Interviewer: What is the target, and where does the binder sit?

Designer: It is a bacterial transglycosylase, possibly just one domain. Our 94-residue minibinder lies across its strands, nearby loops and C-terminal helices. Every structure and binding effect here comes from computer prediction, not from a laboratory measurement.

Interviewer: The target sequence is: MKVTCDGCNKAFDPTNKMLIEHRMQGDLIEVYFNCPICKKKHHVCWHNSETKNLQKLIHKAENAKDGEKVAEYRDKLKTAMDKLNNRT

The starting binder, our first baseline, is: NYKLSEEEEKELDRIEEIADKEEITASELRELLRFLFFAPIIPGASESFLLTVKLVAKKIRKFFSKGESPSNYFSKENAEGMIEFLDEELEKLQ

Co-folded model of the target and the binder:
């Protein structure tokens, strides 16, 4: 999969080091990636302690094949993410 | 038994179109990542919804195909666990 940067119009191959989670003041985490060519920052979303913990619970439930818990936690995650990211 | 609204169906179709591309923009990659972060899996979710989540997860897994990952959510192990879970849920719908 090739990604074209909206800033410089050059294509790059995404790598595992490009997706960054940066912890900020006030229980806030920014998820973003940088274009490796022009260094433009591409904001993805906000997380906090609640949403990160829900992600952890989801992965545990998925590994346990517990579909009811996965559905419960993903619904809670969506609600919390929508509120945090102004999608309510 | 859960039925997607017309708006949810249109959004699902848009995400599928992006995920099928060999080349996407940074804005489109952002949309795929947000879809995985925000997607609820509700009991009774449709086969098409689960297939779309699996398609996006497989595309994003290539981000984390090797080495250390700065994001715990998209580690190789977590992505594989999600895909295996979705395969079992899809099997139940057959």
């Amino acid at each position: 999969m090739k990604v074209t940067c909206d800033g410089c119009n050059k294509a790059f191959d995404p790598t595992n080091k490009m997706l960054i989670e940066h912890r900020m003041q006030g229980d806030l985490i920014e998820v973003y990636f940088n274009c490796p060519i022009c260094k433009k920052k591409h904001h993805v979303c906000w997380h906090n302690s609640e949403t990160k913990n829900l992600q952890k619970l989801i992965h545990k439930a998925e590994n346990a094949k517990d579909g009811e818990k996965v559905a419960e936690y993903r619904d809670k995650l969506k609600t919390a993410m929508d509120k945090l990211n102004n999608r309510t | 038994n859960y039925k997607l609204s017309e708006e949810e169906e249109k959004e699902l179709d848009r995400i599928e179109e992006i995920a099928d591309k060999e080349e996407i923009t940074a804005s489109e990659l952002r949309e795929l990542l947000r879809f995985l972060f925000f997607a609820p899996i509700i009991p009774g979710a449709s086969e098409s919804f689960l297939l779309t989540v699996k398609l996006v997860a497989k595309k994003i897994r290539k981000f984390f195909s090797k080495g250390e990952s700065p994001s715990n959510y998209f580690s190789k192990e977590n992505a594989e666990g999600m895909i295996e879970f979705l395969d079992e849920e899809l099997e139940k719908l057959q």

Take the binder mutations F38Q, P70V and F85V. F38 rests on target M81, D82 and N85, P70 has no steady partner, and F85 covers target E62, G67 and V70. Do they make the binder less effective?

Designer: Yes, less effective in the prediction. Q38 keeps only target M81 and V85 only target V70, although V70 of the binder reaches target K17 and L19. Losing two broad aromatic surfaces probably outweighs that gain. The baseline stays unless a variant beats it.

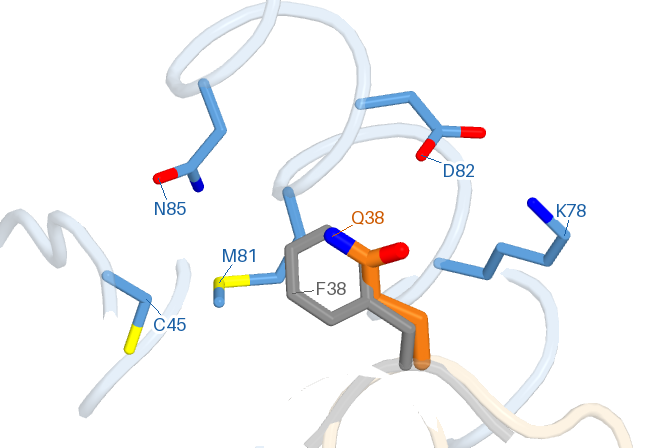
F38Q near target M81, D82 and N85, with the old side chain gray, the new one orange and target residues blue. These views use one predicted model apiece and draw its polar contacts as dashes; the discussion ignores those that don't recur across predictions.

Interviewer: Consider E22Y, I24R and A26I. The original residues make backbone hydrogen bonds to target K2 and T4, while I24 touches target M1 and V3, and A26 target F33 and H42. Is this variant a poorer binder?

Designer: Yes, it is predicted to be far poorer. It has no reliable placement, so its contacts cannot be read. Added charge and bulk may disrupt the pairing with the target's strand.

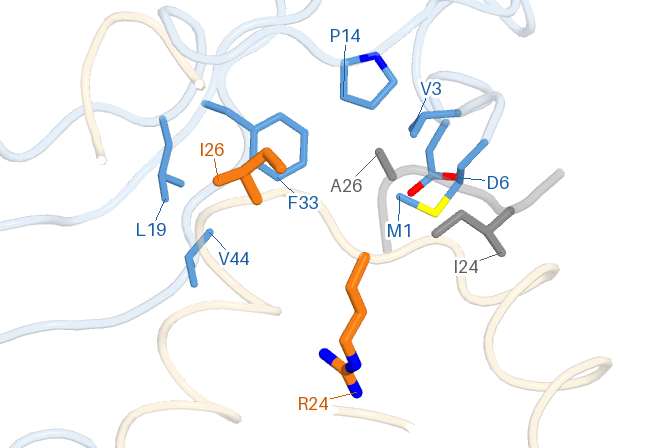
A26I and I24R, laid onto the earlier pose, near target M1, V3 and F33.

Interviewer: Now F37L, F38V and Y73E. F37 touches target V44 and C45, and F38 target M81, D82 and N85. Y73 lies against target Q55 and H59 and hydrogen-bonds to R74. I claim this variant binds better. Do you agree?

Designer: I agree, it is predicted to bind better, and it becomes the baseline. L37 meets target C45, H47 and M81, and V38 target K78 and M81. E73 hydrogen-bonds to target H47 and forms a salt bridge with K52, despite the target's negative E21 nearby. Compact hydrophobic side chains and new polar partners may both help.

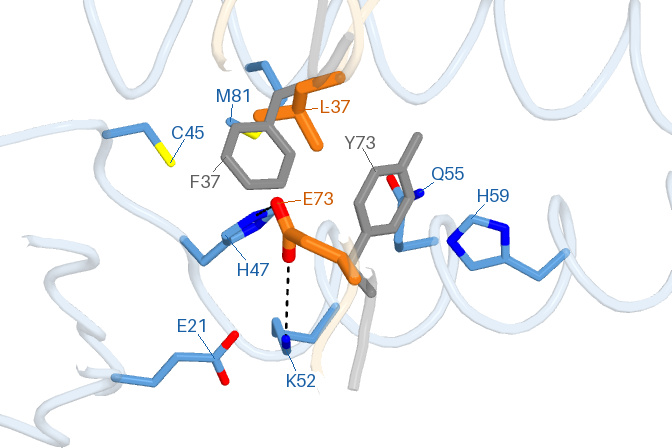
F37L and Y73E with target C45, H47, K52 and M81.

Interviewer: A39G, I41L and P43A alter a binder loop. A39's backbone hydrogen-bonds to target R74, I41 leans on that arginine, and P43 on target A71. Do they weaken binding?

Designer: Yes, modelled binding is weaker. G39 only grazes target K78 and A43 target A71, while L41 moves to target D75 and K78. Adding glycine and removing proline may loosen the loop.

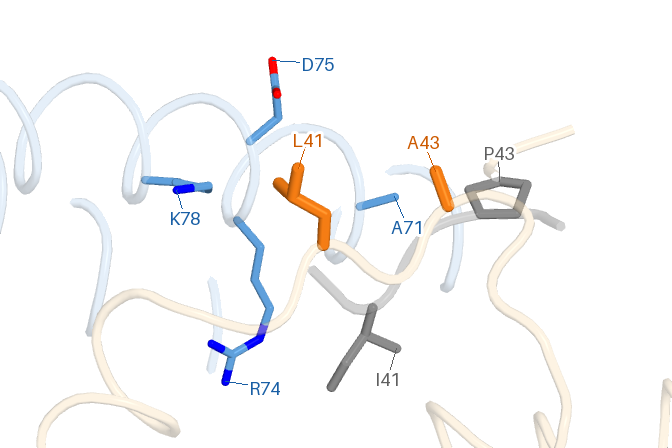
I41L and P43A near target A71, R74, D75 and K78, with the old binder laid onto the new pose.

Interviewer: What about S27K, A39E and K59L? The backbones of S27 and A39 bond to target D6 and R74 respectively, and K59 touches target M1. Is this a poorer binder?

Designer: Yes, poorer by prediction. K27 scarcely reaches target D6, while E39 and L59 keep the old contacts. Elsewhere, binder L37 loses target M81. The new charges find no salt bridges, so perhaps nothing repays the disturbance.

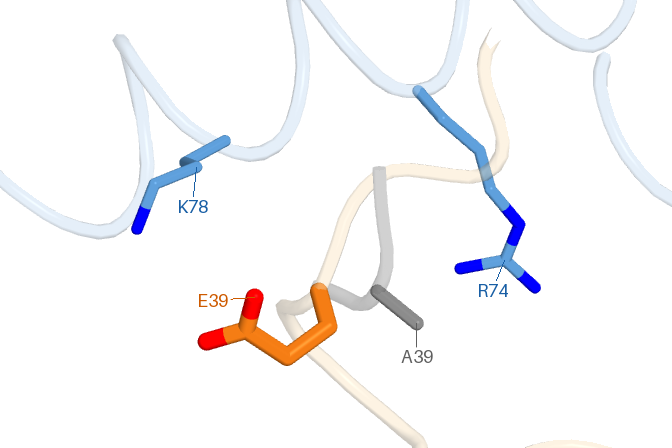
A39E beside target R74 and K78.

Interviewer: Take L37E, F63L and F85M. L37 contacts target C45, H47 and M81; F63 target M1, V3 and P14; and F85 target E62, K65, G67 and V70. Suppose I say this binds better.

Designer: I disagree; it is predicted to bind far worse. E37 hydrogen-bonds to target Q55 but leaves C45 and M81. L63 loses target V3, and M85 target K65 and G67. A carboxylate probably suits the greasy surroundings of position 37 poorly, though its effect is not isolated.

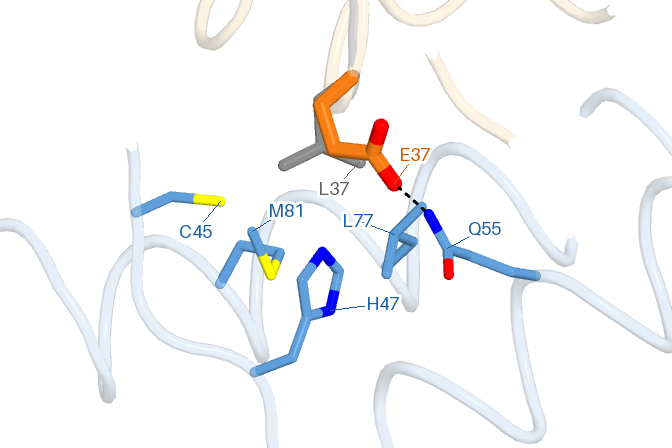
L37E among target C45, H47, Q55 and M81.

Interviewer: Next are I24F, L37F and E89W. I24 pairs with the backbone of target K2 and T4, L37 sits against target C45, H47 and M81, and E89 brushes target G67. Is the binder less effective?

Designer: Yes, as computed. F24 keeps the pairing and adds target M1, and W89 settles on target G67. F37 trades target H47 and M81 for V44, which suggests leucine fits there better.

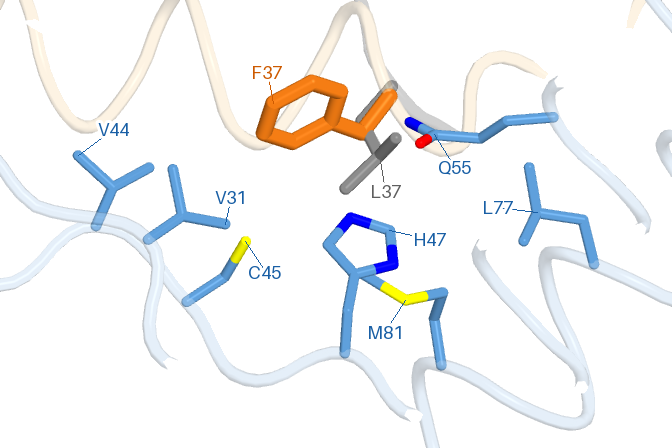
L37F with target V44, C45, H47 and M81.

Interviewer: Consider L33Q, R34L and F85T. L33 and R34 touch target V44, R34 also bonding to its backbone, and F85 covers target E62, K65, G67 and V70. Is this poorer than the baseline?

Designer: Yes, far poorer in the prediction. Q33 still meets target V44, but L34 loses the hydrogen bond and T85 hardly reaches target E62. Shorter side chains likely loosen two separate patches at once.

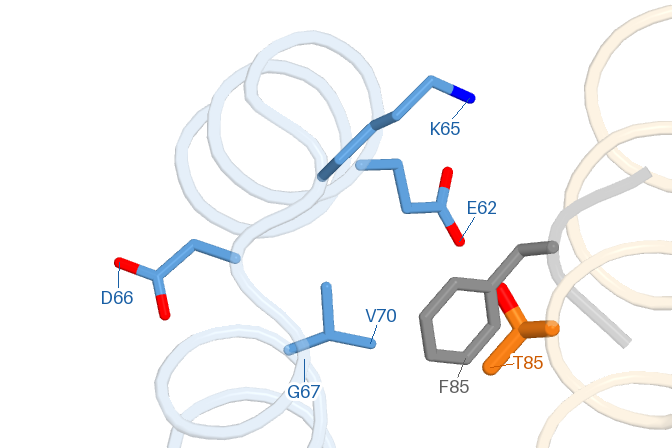
F85T near target E62, K65, G67 and V70.

Interviewer: Now A26L, L36F and V38A. A26 bonds to target T4 and nestles against F33 and H42, L36 skims target R74, and V38 touches target K78 and M81. Would you agree that this binds better?

Designer: No, it is expected to bind far worse. L26 adds target V3, C5 and F12, and F36's backbone bonds to target R74, but A38 only brushes target K78. Binder L29 and R30 also lose contacts, so the leucine may displace its neighbours.

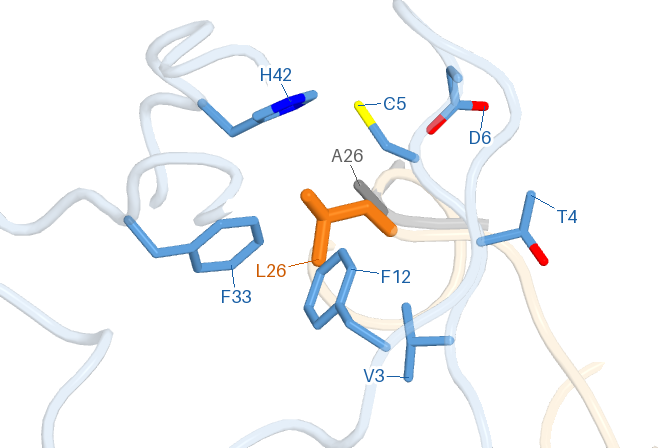
A26L among target V3, C5, F12, F33 and H42.

Interviewer: What of E73S, M82R and E84Y? E73 engages target H47, K52 and Q55, M82 rests on target E62, and E84 grazes target K65. Do these impair binding?

Designer: Yes, predicted binding falls sharply. S73 and Y84 have no steady partners, and R82 lies against target R74. Lost polar bonds and repulsion between the arginines are plausible causes.

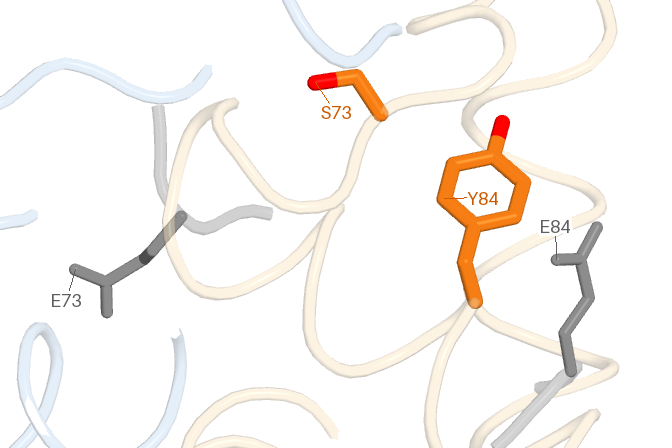
E73S and E84Y, with the old binder laid onto the new pose and no target residue close enough to draw.

Interviewer: Take R30I, V38G and A39D. R30 lies along target F33, H42 and H43, bonding to the backbone of H43. V38 touches target K78 and M81, and A39's backbone bonds to target R74. Is this a poorer binder?

Designer: Yes, much poorer as modelled, and the pose shifts. I30 touches target F33 and V44 without that hydrogen bond, and G38 merely skims target L77. D39 gains a salt bridge to target R74, but glycine removes packing and may destabilize the binder's helix.

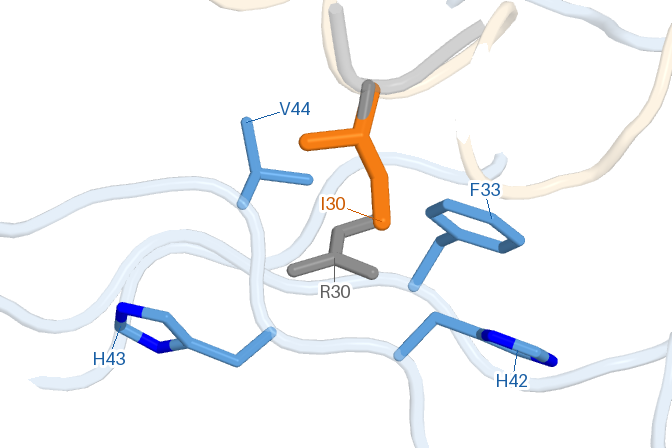
R30I beside target F33, H42, H43 and V44.

Interviewer: Next come T25N, E73Y and F85Y. T25 brushes target V3, T4 and D6; E73 engages target H47, K52 and Q55; F85 covers target E62, K65, G67 and V70. My claim is better binding. Agree or disagree?

Designer: Disagree; it is predicted to be worse. N25 and Y85 keep the old contacts, while Y73 retains only target Q55. Losing glutamate's polar bonds is the likeliest explanation.

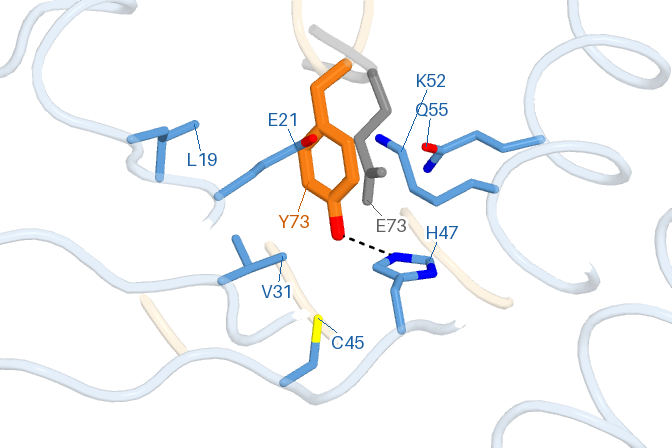
E73Y near target E21, H47, K52 and Q55.

Interviewer: Consider E22S, S27Y and L36Y. E22 lightly touches target M1 and K2, S27's backbone bonds to target D6, and L36 skims target R74. Do they make the binder less effective?

Designer: No, it is predicted to be about equally effective, and the baseline stays. S22 makes a backbone bond with target K2, Y27 has no steady contact, and Y36 still skims target R74. Small gains and losses may cancel.

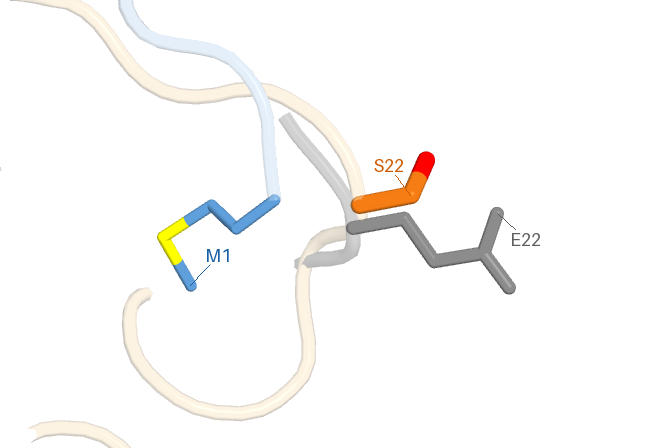
E22S beside target M1.

Interviewer: Now E22N, A39D and N72V. E22 grazes target M1 and K2, A39's backbone bonds to target R74, and N72 hydrogen-bonds to target N16. Is this variant poorer?

Designer: Yes, its computed binding is poorer. N22 gains a backbone bond to target K2, but D39 and V72 give up their hydrogen bonds for glancing contacts, which probably costs more.

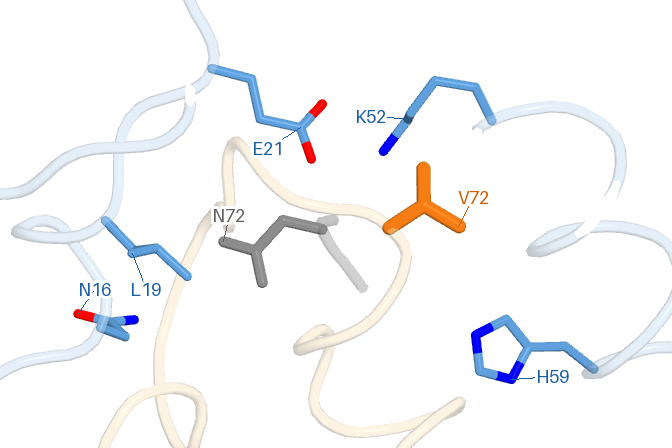
N72V with target N16, E21, K52 and H59.

Interviewer: Take I24V, F85E and E89A. I24 pairs with target K2 and T4, F85 covers target E62, K65, G67 and V70, and E89 brushes target G67. Say I call this a better binder.

Designer: I disagree; predicted binding is far worse, and the binder shifts. V24 keeps the pairing and touches target M1 and V3, but E85 and A89 have no steady contacts. Replacing the ring with a negative charge near target E62 likely releases that patch.

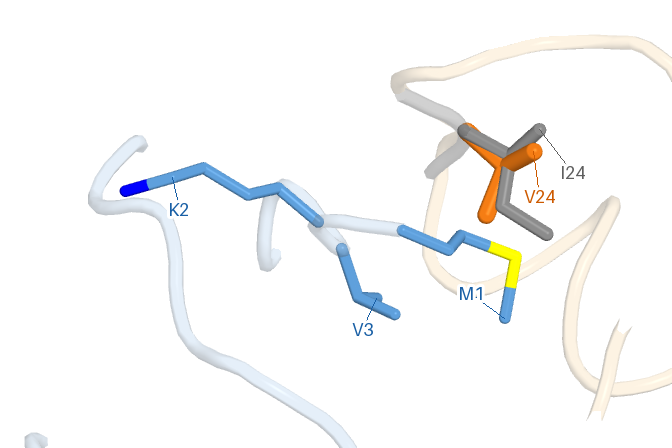
I24V next to target M1, K2 and V3.

Interviewer: What about R34Y, F63M and N78Y? R34 touches target V44 and bonds to its backbone, F63 contacts target M1, V3 and P14, and N78 hydrogen-bonds to target H59. Is the binder less effective?

Designer: No, it is predicted to be more effective, and it becomes the baseline. Y34 lies against target C45, M81, N85 and R87 and hydrogen-bonds to D82 and the backbones of M81 and D82. Binder E31 gains a salt bridge to target R87. M63 loses target V3, and Y78 touches target H59 without the bond. Y34 therefore seems the likeliest contributor, its ring and hydroxyl linking a target strand and helix.

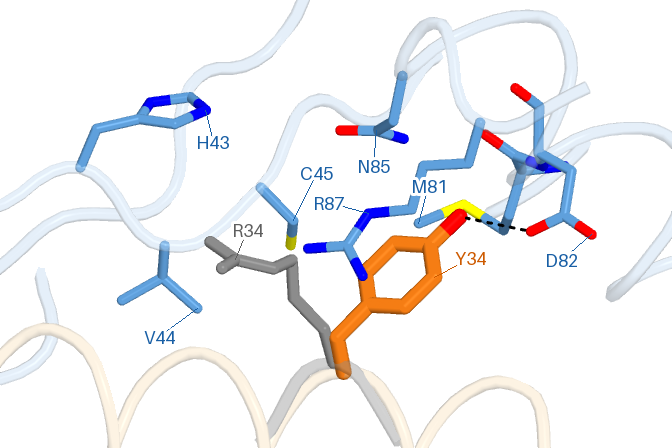
R34Y among target V44, C45, M81, D82, N85 and R87.

Interviewer: Which design is best overall?

Designer: That one, carrying R34Y, F37L, F38V, F63M, Y73E and N78Y. It is predicted to bind far better than the start, with a confidently modelled interface.

Its sequence is: NYKLSEEEEKELDRIEEIADKEEITASELRELLYFLLVAPIIPGASESFLLTVKLVAKKIRKMFSKGESPSNEFSKEYAEGMIEFLDEELEKLQ

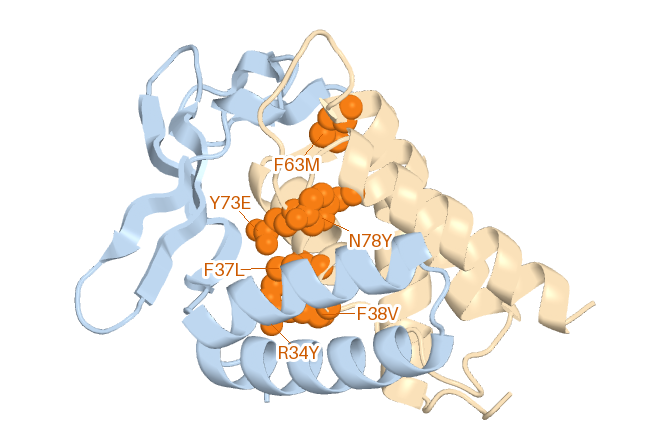
The final complex, with the target pale blue, the binder pale orange and side chains that differ from the start as orange spheres.

Interviewer: So what does this target want from a binder?

Designer: The mutations come in groups, so single-position preferences are inferences. Around target M81, the predictions favor tyrosine at binder position 34, leucine at 37 and valine at 38. They also favor glutamate at 73, facing target H47, and phenylalanine at 85, over target G67 and V70. Binder I24 and a small A26 suit backbone pairing with target K2 and T4, while the binder's A39, I41 and P43 loop suits target A71 and R74.

They disfavor bulk at binder position 26, tiny side chains at 38, acids at 37, 39 or 85, and a positive charge at 82. Extra contacts at one position are no guarantee when neighbouring residues lose theirs.